Fitting a minibinder to a ragged protein surface

A surface made largely of loops poses an awkward chemical problem. Exposed backbone, charged side chains and oily patches sit side by side, and a binder has to compensate for the water it strips from each polar group. The site considered here, on a DUF2511 domain-containing protein from Mycobacteroides abscessus, mixes such loops with short stretches of helix.

The target sequence is: MKTKIIPALMAVGFSFAPMPLMSIAQADPHELHVTGIAWTDGPWPLTVPEGVLRCRNMAVTFTTPDGTTYAVNGTARTKYPGLEPIWKPHPEVSGARMDIGPLLNKGLTLCGNS

The starting minibinder, 77 residues long, is: QKFSKKEIKEIAEKLMEKFDPDEDEVDYDELLKALEELGFDPSSFKEELKKYIDKFGYTMPVQAAINFIYKNYAEDQ

Modelled complex:
């Protein structure tokens, strides 16, 4: 008895790759992956090129690809360190850093997703 | 009320002398008082400033205060 092949899925071996690649379907609606290259709300303010914004109970956080989570707002600072280690320097004022208002605004929209 | 880039830089430098920009947070009253002590009249932006601080949850990093000043009042250049 032969059968062509993949009973449930054709190319079963690699065809299952979509399922693991679709782990994005596990993304929480209170999360958003953001990148500097696609950022349209002014200059990208962080020294890392991407990460995950989250908002829970009005606490806005940013998680870098290495798994470190930073607080974007004061509510989140009760649990997480602030952005200072990854916050870009201001190009014109020594000691100052770039505007994170747009990042915060984007994060706050995620608390409205429920 | 608009500030030049040089005035904004002076405000930022003075705020960073009064507060530690990497450790300190300020509330609304502290920031207004600091601006008044530096010779700037906050009357025209008090409402916008309060809305901005409220996004941070009562206090904000001094860095965010500097960003607010730069974003909203540096129009001469």
């Amino acid at each position: 008895m032969k059968t062509k092949i993949i009973p449930a899925l054709m190319a079963v071996g690699f065809s299952f790759a979509p399922m693991p690649l679709m782990s994005i379907a596990q993304a929480d609606p209170h999360e958003l992956h953001v990148t500097g290259i696609a950022w349209t709300d002014g200059p990208w303010p962080l020294t890392v090129p991407e990460g995950v914004l989250r908002c829970r109970n009005m606490a806005v956080t940013f998680t870098t690809p290495d798994g470190t989570t930073y607080a974007v707002n004061g509510t989140a600072r009760t649990k997480y360190p602030g952005l200072e280690p990854i916050w870009k320097p201001h190009p014109e004022v020594s000691g100052a850093r770039m505007d994170i208002g747009p990042l915060l605004n984007k994060g706050l929209t995620l608390c409205g997703n429920s | 009320q608009k500030f030049s880039k040089k005035e904004i830089k002076e405000i930022a430098e003075k705020l960073m002398e009064k507060f530690d920009p990497d450790e300190d947070e300020v509330d609304y009253d502290e920031l207004l008082k600091a601006l008044e002590e530096l010779g700037f009249d906050p009357s025209s932006f008090k409402e916008e400033l309060k809305k901005y601080i409220d996004k941070f949850g009562y206090t904000m990093p001094v860095q965010a205060a500097i960003n607010f000043i730069y974003k909203n009042y540096a129009e001469d250049q």

All the structures and binding effects that follow come from computation, not measurement. Each candidate is made from the best design so far, the incumbent, and compared with it. Changes are always to the binder.

The first candidate changes T to I at position 59, a loop residue with no steady target contact. Does this disrupt association? No, association is predicted to improve, and this becomes the incumbent. The isoleucine grazes target G74, while binder N67 gains a hydrogen bond to the backbone of target I100. With so little direct contact, the benefit may come from how the loop settles.

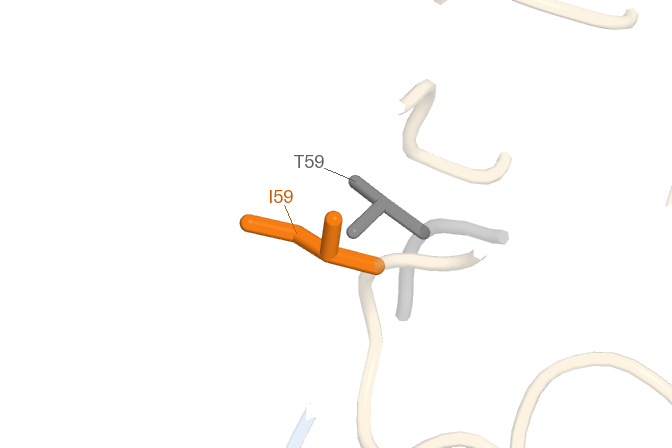
T to I at position 59, old side chain gray and new orange; target residues, blue in the close-ups, are too distant to appear here. These views use one predicted model apiece and draw its polar contacts as dashes; a bond that most other predictions lack is treated as absent in the text.

In helix 4, binder Q63 rests against target W87, A96 and R97 and hydrogen bonds to the backbone of G95 and R97. Does Q to W at position 63 improve or worsen binding? It greatly worsens predicted binding, and no reliable bound arrangement emerges. Tryptophan is probably too bulky here, and it cannot reproduce the amide's hydrogen bonding.

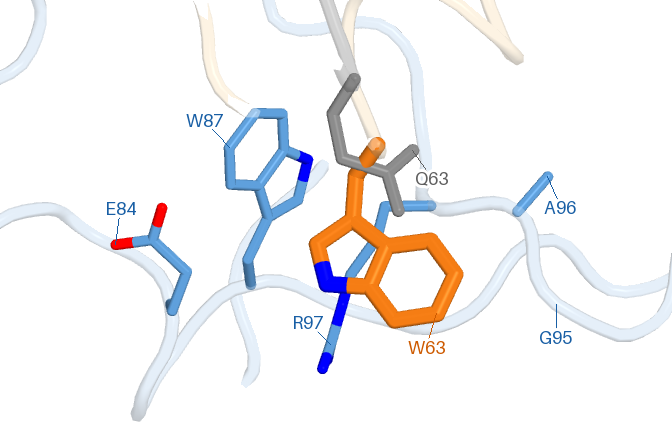
Q to W at position 63, with target E84, W87, G95, A96 and R97.

Binder G57, in a loop, just brushes target T75. Compared with the incumbent, does G to Y at position 57 improve binding? No, computed binding declines, and the binder's placement becomes uncertain. The loop may need glycine's backbone freedom, or may lack room for a ring.

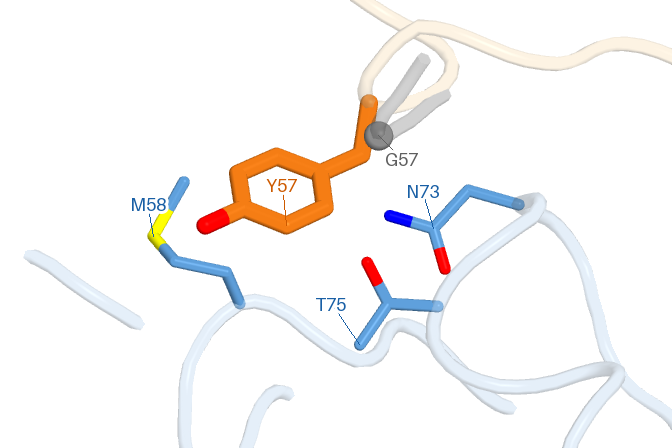
G to Y at position 57, with target M58, N73 and T75.

The next candidate pairs I to L at position 59 with N to S at position 67. The isoleucine grazes target G74, while the asparagine, in helix 4, contacts target D99 and bonds to the backbone of R97 and I100. Does the pair disrupt association? No, modelled association is about the same, so the incumbent stays. Leucine still skims G74, and serine keeps the D99 contact without the backbone bonds. Binder Y52 now meets target G101, which may offset that loss.

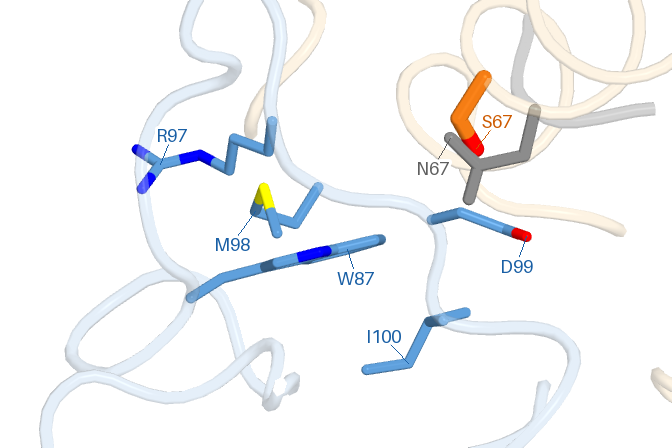
N to S at position 67, with target W87, R97, D99 and I100.

Binder M16 reaches from helix 1 to target G95 and A96. Does M to L at position 16 help or hurt? It hurts predicted binding, leaving no dependable model of the complex. A flexible, unbranched methionine may lie along this loop more comfortably than a forked leucine.

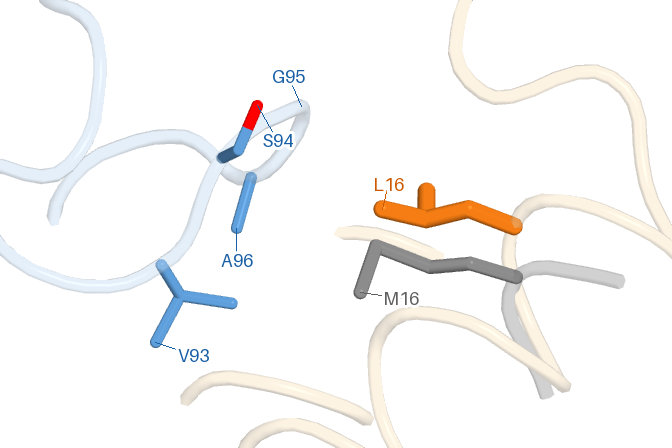
M to L at position 16, with target V93, S94, G95 and A96.

Binder P21, in a loop, lightly touches target G95. Binder F56, in helix 3, nestles against target N73, I100 and L104, with backbone hydrogen bonds to G74 and T75. Does combining P to T at position 21 with F to M at position 56 beat the incumbent? No, expected binding declines, with no clear docking position. Losing either the aromatic ring or proline's rigidity could be responsible.

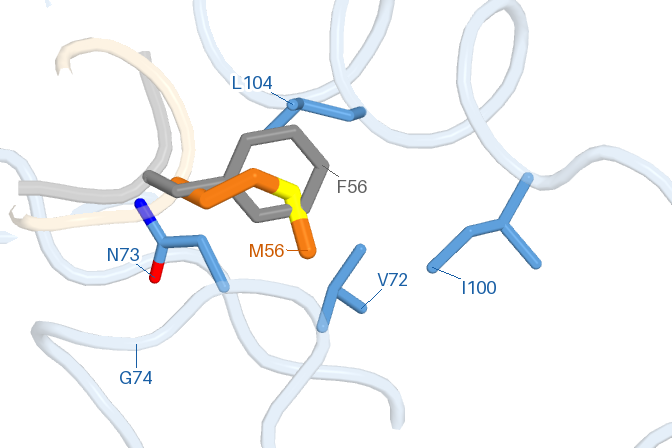
F to M at position 56, with target N73, G74, I100 and L104.

Does N to D at position 67, the residue lying against target D99 and bonding to nearby backbone, disrupt association? Yes, the predicted disruption is severe, and the binder cannot be placed reliably. Aspartate has nearly the shape of asparagine, so the likely trouble is chemical: it removes a hydrogen bond donor and sets one negative charge beside another.

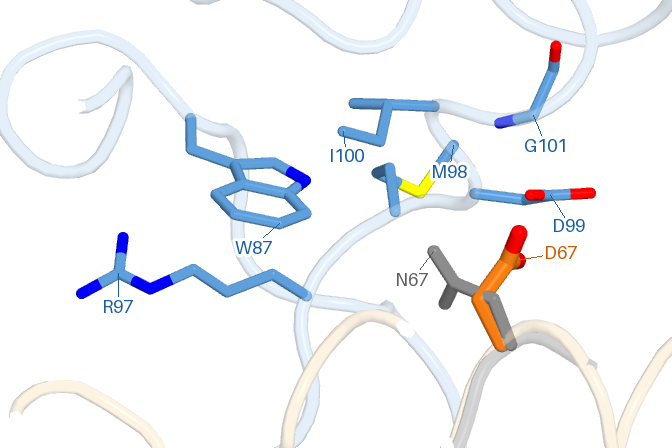
N to D at position 67, laid onto the earlier design's pose, with target R97, D99 and I100.

Another candidate combines Q to W at position 63, beside target W87, A96 and R97, with K to H at position 71, where the helix 4 lysine forms a salt bridge with target D99. Is binding better or worse? It is computed to be much worse, with no trustworthy complex. The tryptophan is very damaging alone, so this says little about the histidine.

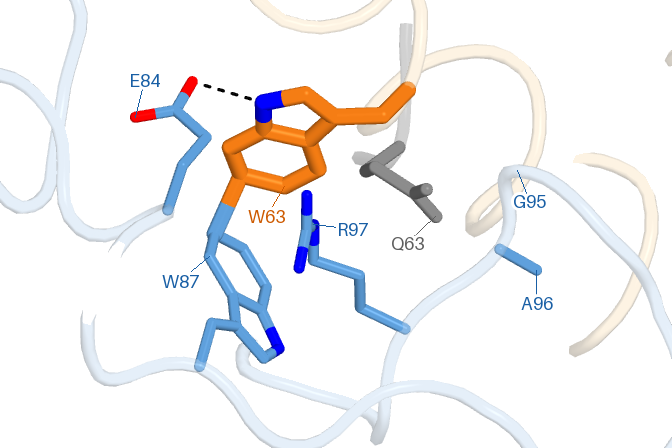
Q to W at position 63 in the paired change, with target W87, A96 and R97.

Does F to Y at position 56, which adds a hydroxyl to the ring contacting target N73, I100 and L104, improve on the incumbent? No, predicted binding declines, and the bound geometry is unresolved. A plausible reason is that this largely oily patch offers the hydroxyl neither room nor a good partner.

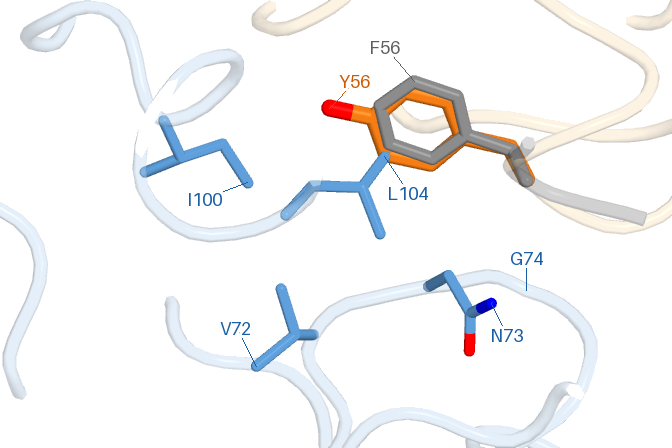
F to Y at position 56, with target V72, N73, I100 and L104.

Does N to H at position 67, replacing the amide that bonds to the backbone of target R97 and I100, disrupt association? Yes, modelled association weakens, and no convincing fit is found. Since the candidate carrying serine holds level, the ring may simply be too large.

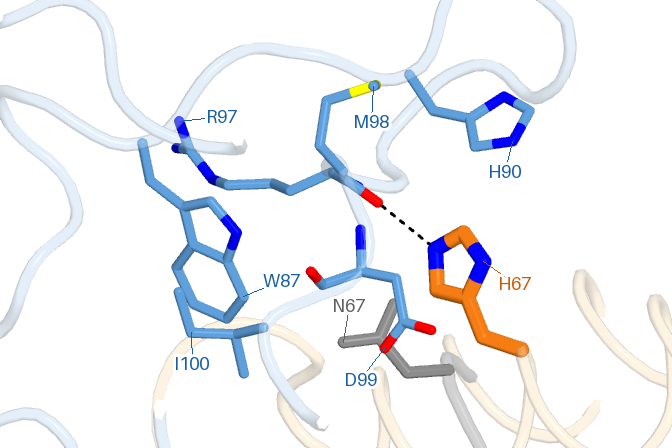
N to H at position 67, with target W87, H90, R97, D99 and I100.

Now E to M at position 25 comes together with Q to H at position 63. The loop glutamate forms a salt bridge with target R77, and the glutamine contacts target W87 and the stretch from G95 to R97. Does the pair improve or worsen binding? It improves predicted binding greatly, and both changes carry forward. Methionine lies against R77, while histidine keeps the W87, A96 and R97 packing and the R97 backbone bond.

Elsewhere, binder I66 meets target A96, binder N67 trades its bond to target I100 for one to H90, and binder K55 leaves target L104. A compact polar ring may fit where tryptophan cannot, but neither change is tested alone, so the credit belongs to the pair.

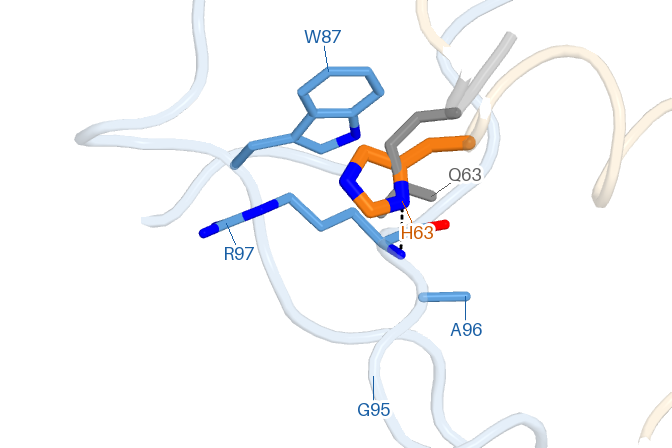
Q to H at position 63, with target W87, G95, A96 and R97.

In helix 3, binder K55 hydrogen bonds to target N105 and leans on L108. Does K to L at position 55 bind better than the incumbent? Yes, computed binding improves, and the change is kept. Leucine only skims target N73, L104, N105 and L108, though a nonpolar residue may suit the two leucines there. Among other shifts, binder Y52 gains a hydrogen bond to target D99, and binder M16 and P21 meet target S94 and G95, while binder H63 and N67 lose their bonds to target R97 and H90.

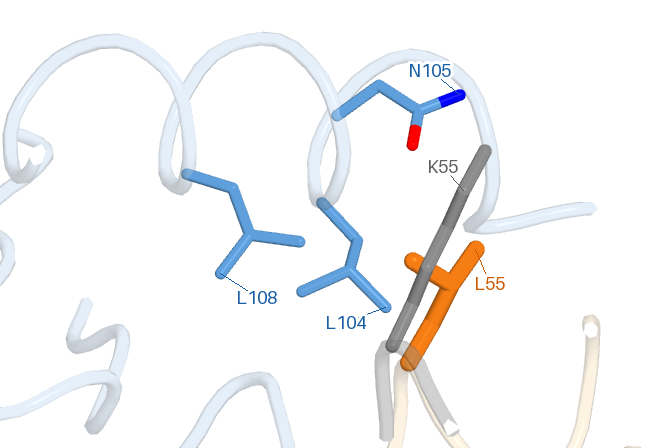
K to L at position 55, with target L104, N105 and L108.

Binder A64, in helix 4, makes no lasting target contact. Does A to Q at position 64 disrupt association? Yes, association is predicted to weaken. Yet glutamine reaches target W87 and I100 and hydrogen bonds to D99 and the I100 backbone. Binder M16, P21 and H63 lose interactions with target S94, G95 and E84, respectively, so accommodating it may cost more than its contacts repay.

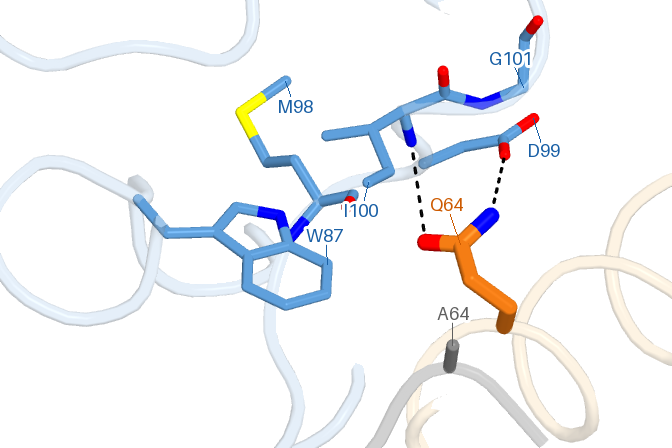
A to Q at position 64, with target W87, D99 and I100.

Neither binder I11 in helix 1 nor L38 in helix 2 steadily touches the target. Do I to V at position 11 and L to I at position 38 improve or worsen binding? Together they improve modelled binding, giving a new incumbent. Both stay off the interface, but binder F56 regains target N73 and binder P61 meets target R77. The helices may repack subtly; direct contacts do not explain the gain.

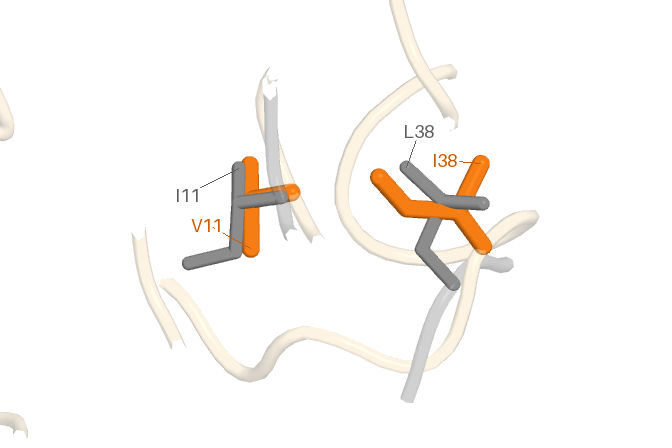
I to V at position 11 and L to I at position 38, with no target residue near enough to draw.

Binder M16 now lies against target S94 and G95. In this setting, does M to L at position 16 improve on the incumbent? No, expected binding declines again. Leucine keeps G95 but loses S94, and binder P21 slips off target G95, consistent with methionine's longer reach being useful.

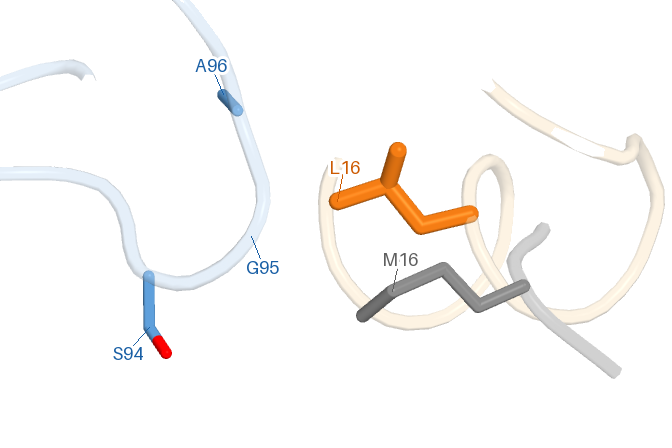
M to L at position 16, with target S94, G95 and A96.

Binder Y52, in helix 3, hydrogen bonds to target D99. Does Y to P at position 52 disrupt association? Yes, predicted association falls sharply. Proline makes no stable contact with the target, and because it lacks a backbone NH, it probably also distorts the helix carrying binder L55 and F56.

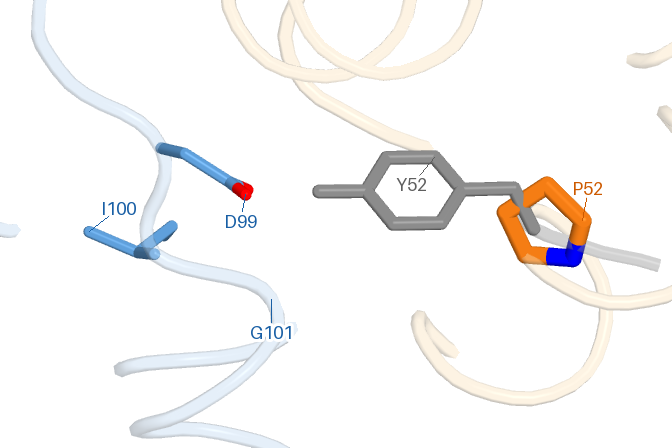
Y to P at position 52, with target D99, I100 and G101.

Binder K71 both presses against target D99 and pairs with its charge. Does K to R at position 71 help or hurt? It hurts computed binding. Arginine preserves the salt bridge but not the packing, and binder D22 ends up near the like-charged target E84. Shape appears to matter here as well as charge.

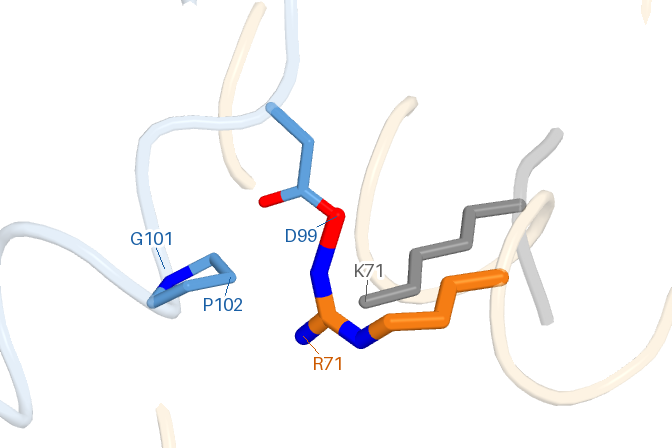
K to R at position 71, with target D99, G101 and P102.

Binder N67 now touches and hydrogen bonds to target D99. Does N to H at position 67 outperform this incumbent? No, modelled binding declines. Histidine stays against D99 without the hydrogen bond, again suggesting that a ring fits this spot less well than a small amide.

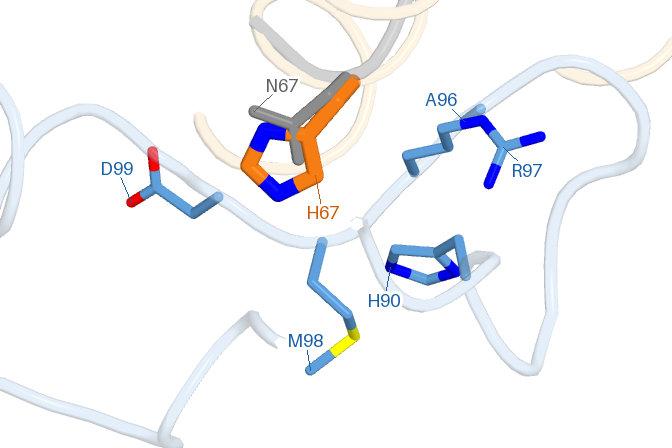
N to H at position 67, with target H90, R97 and D99.

Binder K9, in helix 1, grazes target E92, and binder M25 rests on target R77. Do K to H at position 9 and M to H at position 25 disrupt association? Yes, predicted association weakens. Binder H9 contacts target V93, and binder H25 both touches and hydrogen bonds to R77. However, binder F56 loses target N73 and binder P61 loses R77, which may outweigh the gains. Neither change can be singled out.

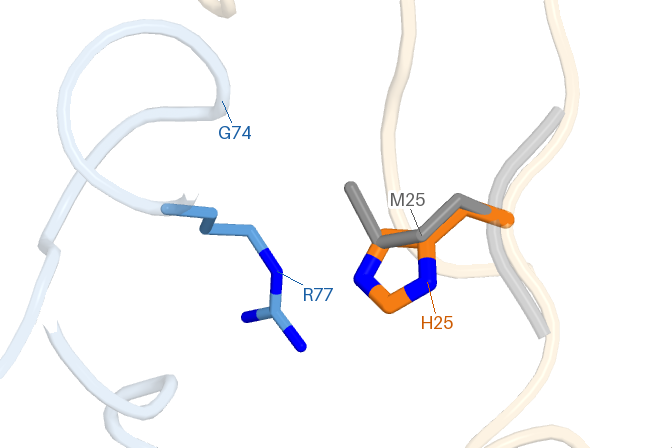
M to H at position 25, with target G74 and R77.

The best design overall carries I to V at position 11, E to M at 25, L to I at 38, K to L at 55, T to I at 59 and Q to H at 63. It is predicted to bind far better than the start, with a confidently modelled interface.

Its sequence is: QKFSKKEIKEVAEKLMEKFDPDEDMVDYDELLKALEEIGFDPSSFKEELKKYIDLFGYIMPVHAAINFIYKNYAEDQ

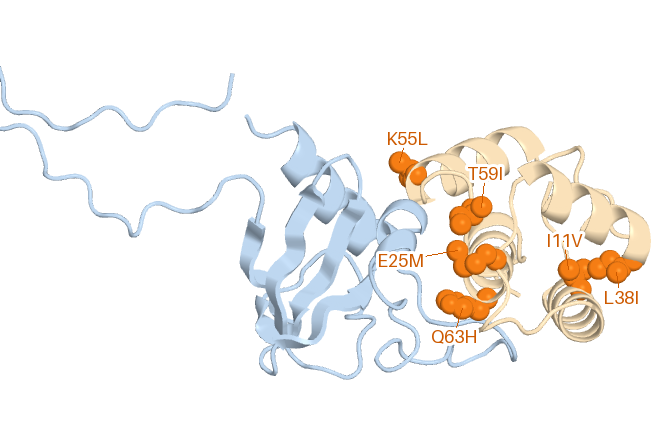
The final complex, target pale blue and binder pale orange, with side chains that differ from the start as orange spheres.

What does this target want? The predictions favor compact polar side chains on helix 4: histidine at position 63, against target W87, A96 and R97 and bonded to E84, and asparagine at 67. That asparagine joins binder Y52 and K71 in surrounding target D99 with hydrogen bond donors and positive charge. Binder K5 and D22 add salt bridges to target E92 and R97.

Around this center, they favor nonpolar packing: phenylalanine at 56 on target I100 and L104, leucine at 55 nearby, isoleucine at 59 by target G74, and methionine at 16 along target S94 and G95. Methionine at 25 and histidine at 63 are supported only as a pair, as are the changes at 11 and 38.

The predictions argue against tryptophan at 63, an acid or histidine at 67, tyrosine at 56 or 57, glutamine at 64 and proline at 52. Even leucine at 16 or arginine at 71 costs predicted binding, so a conservative change, like a new contact, is best judged by what happens across the whole interface.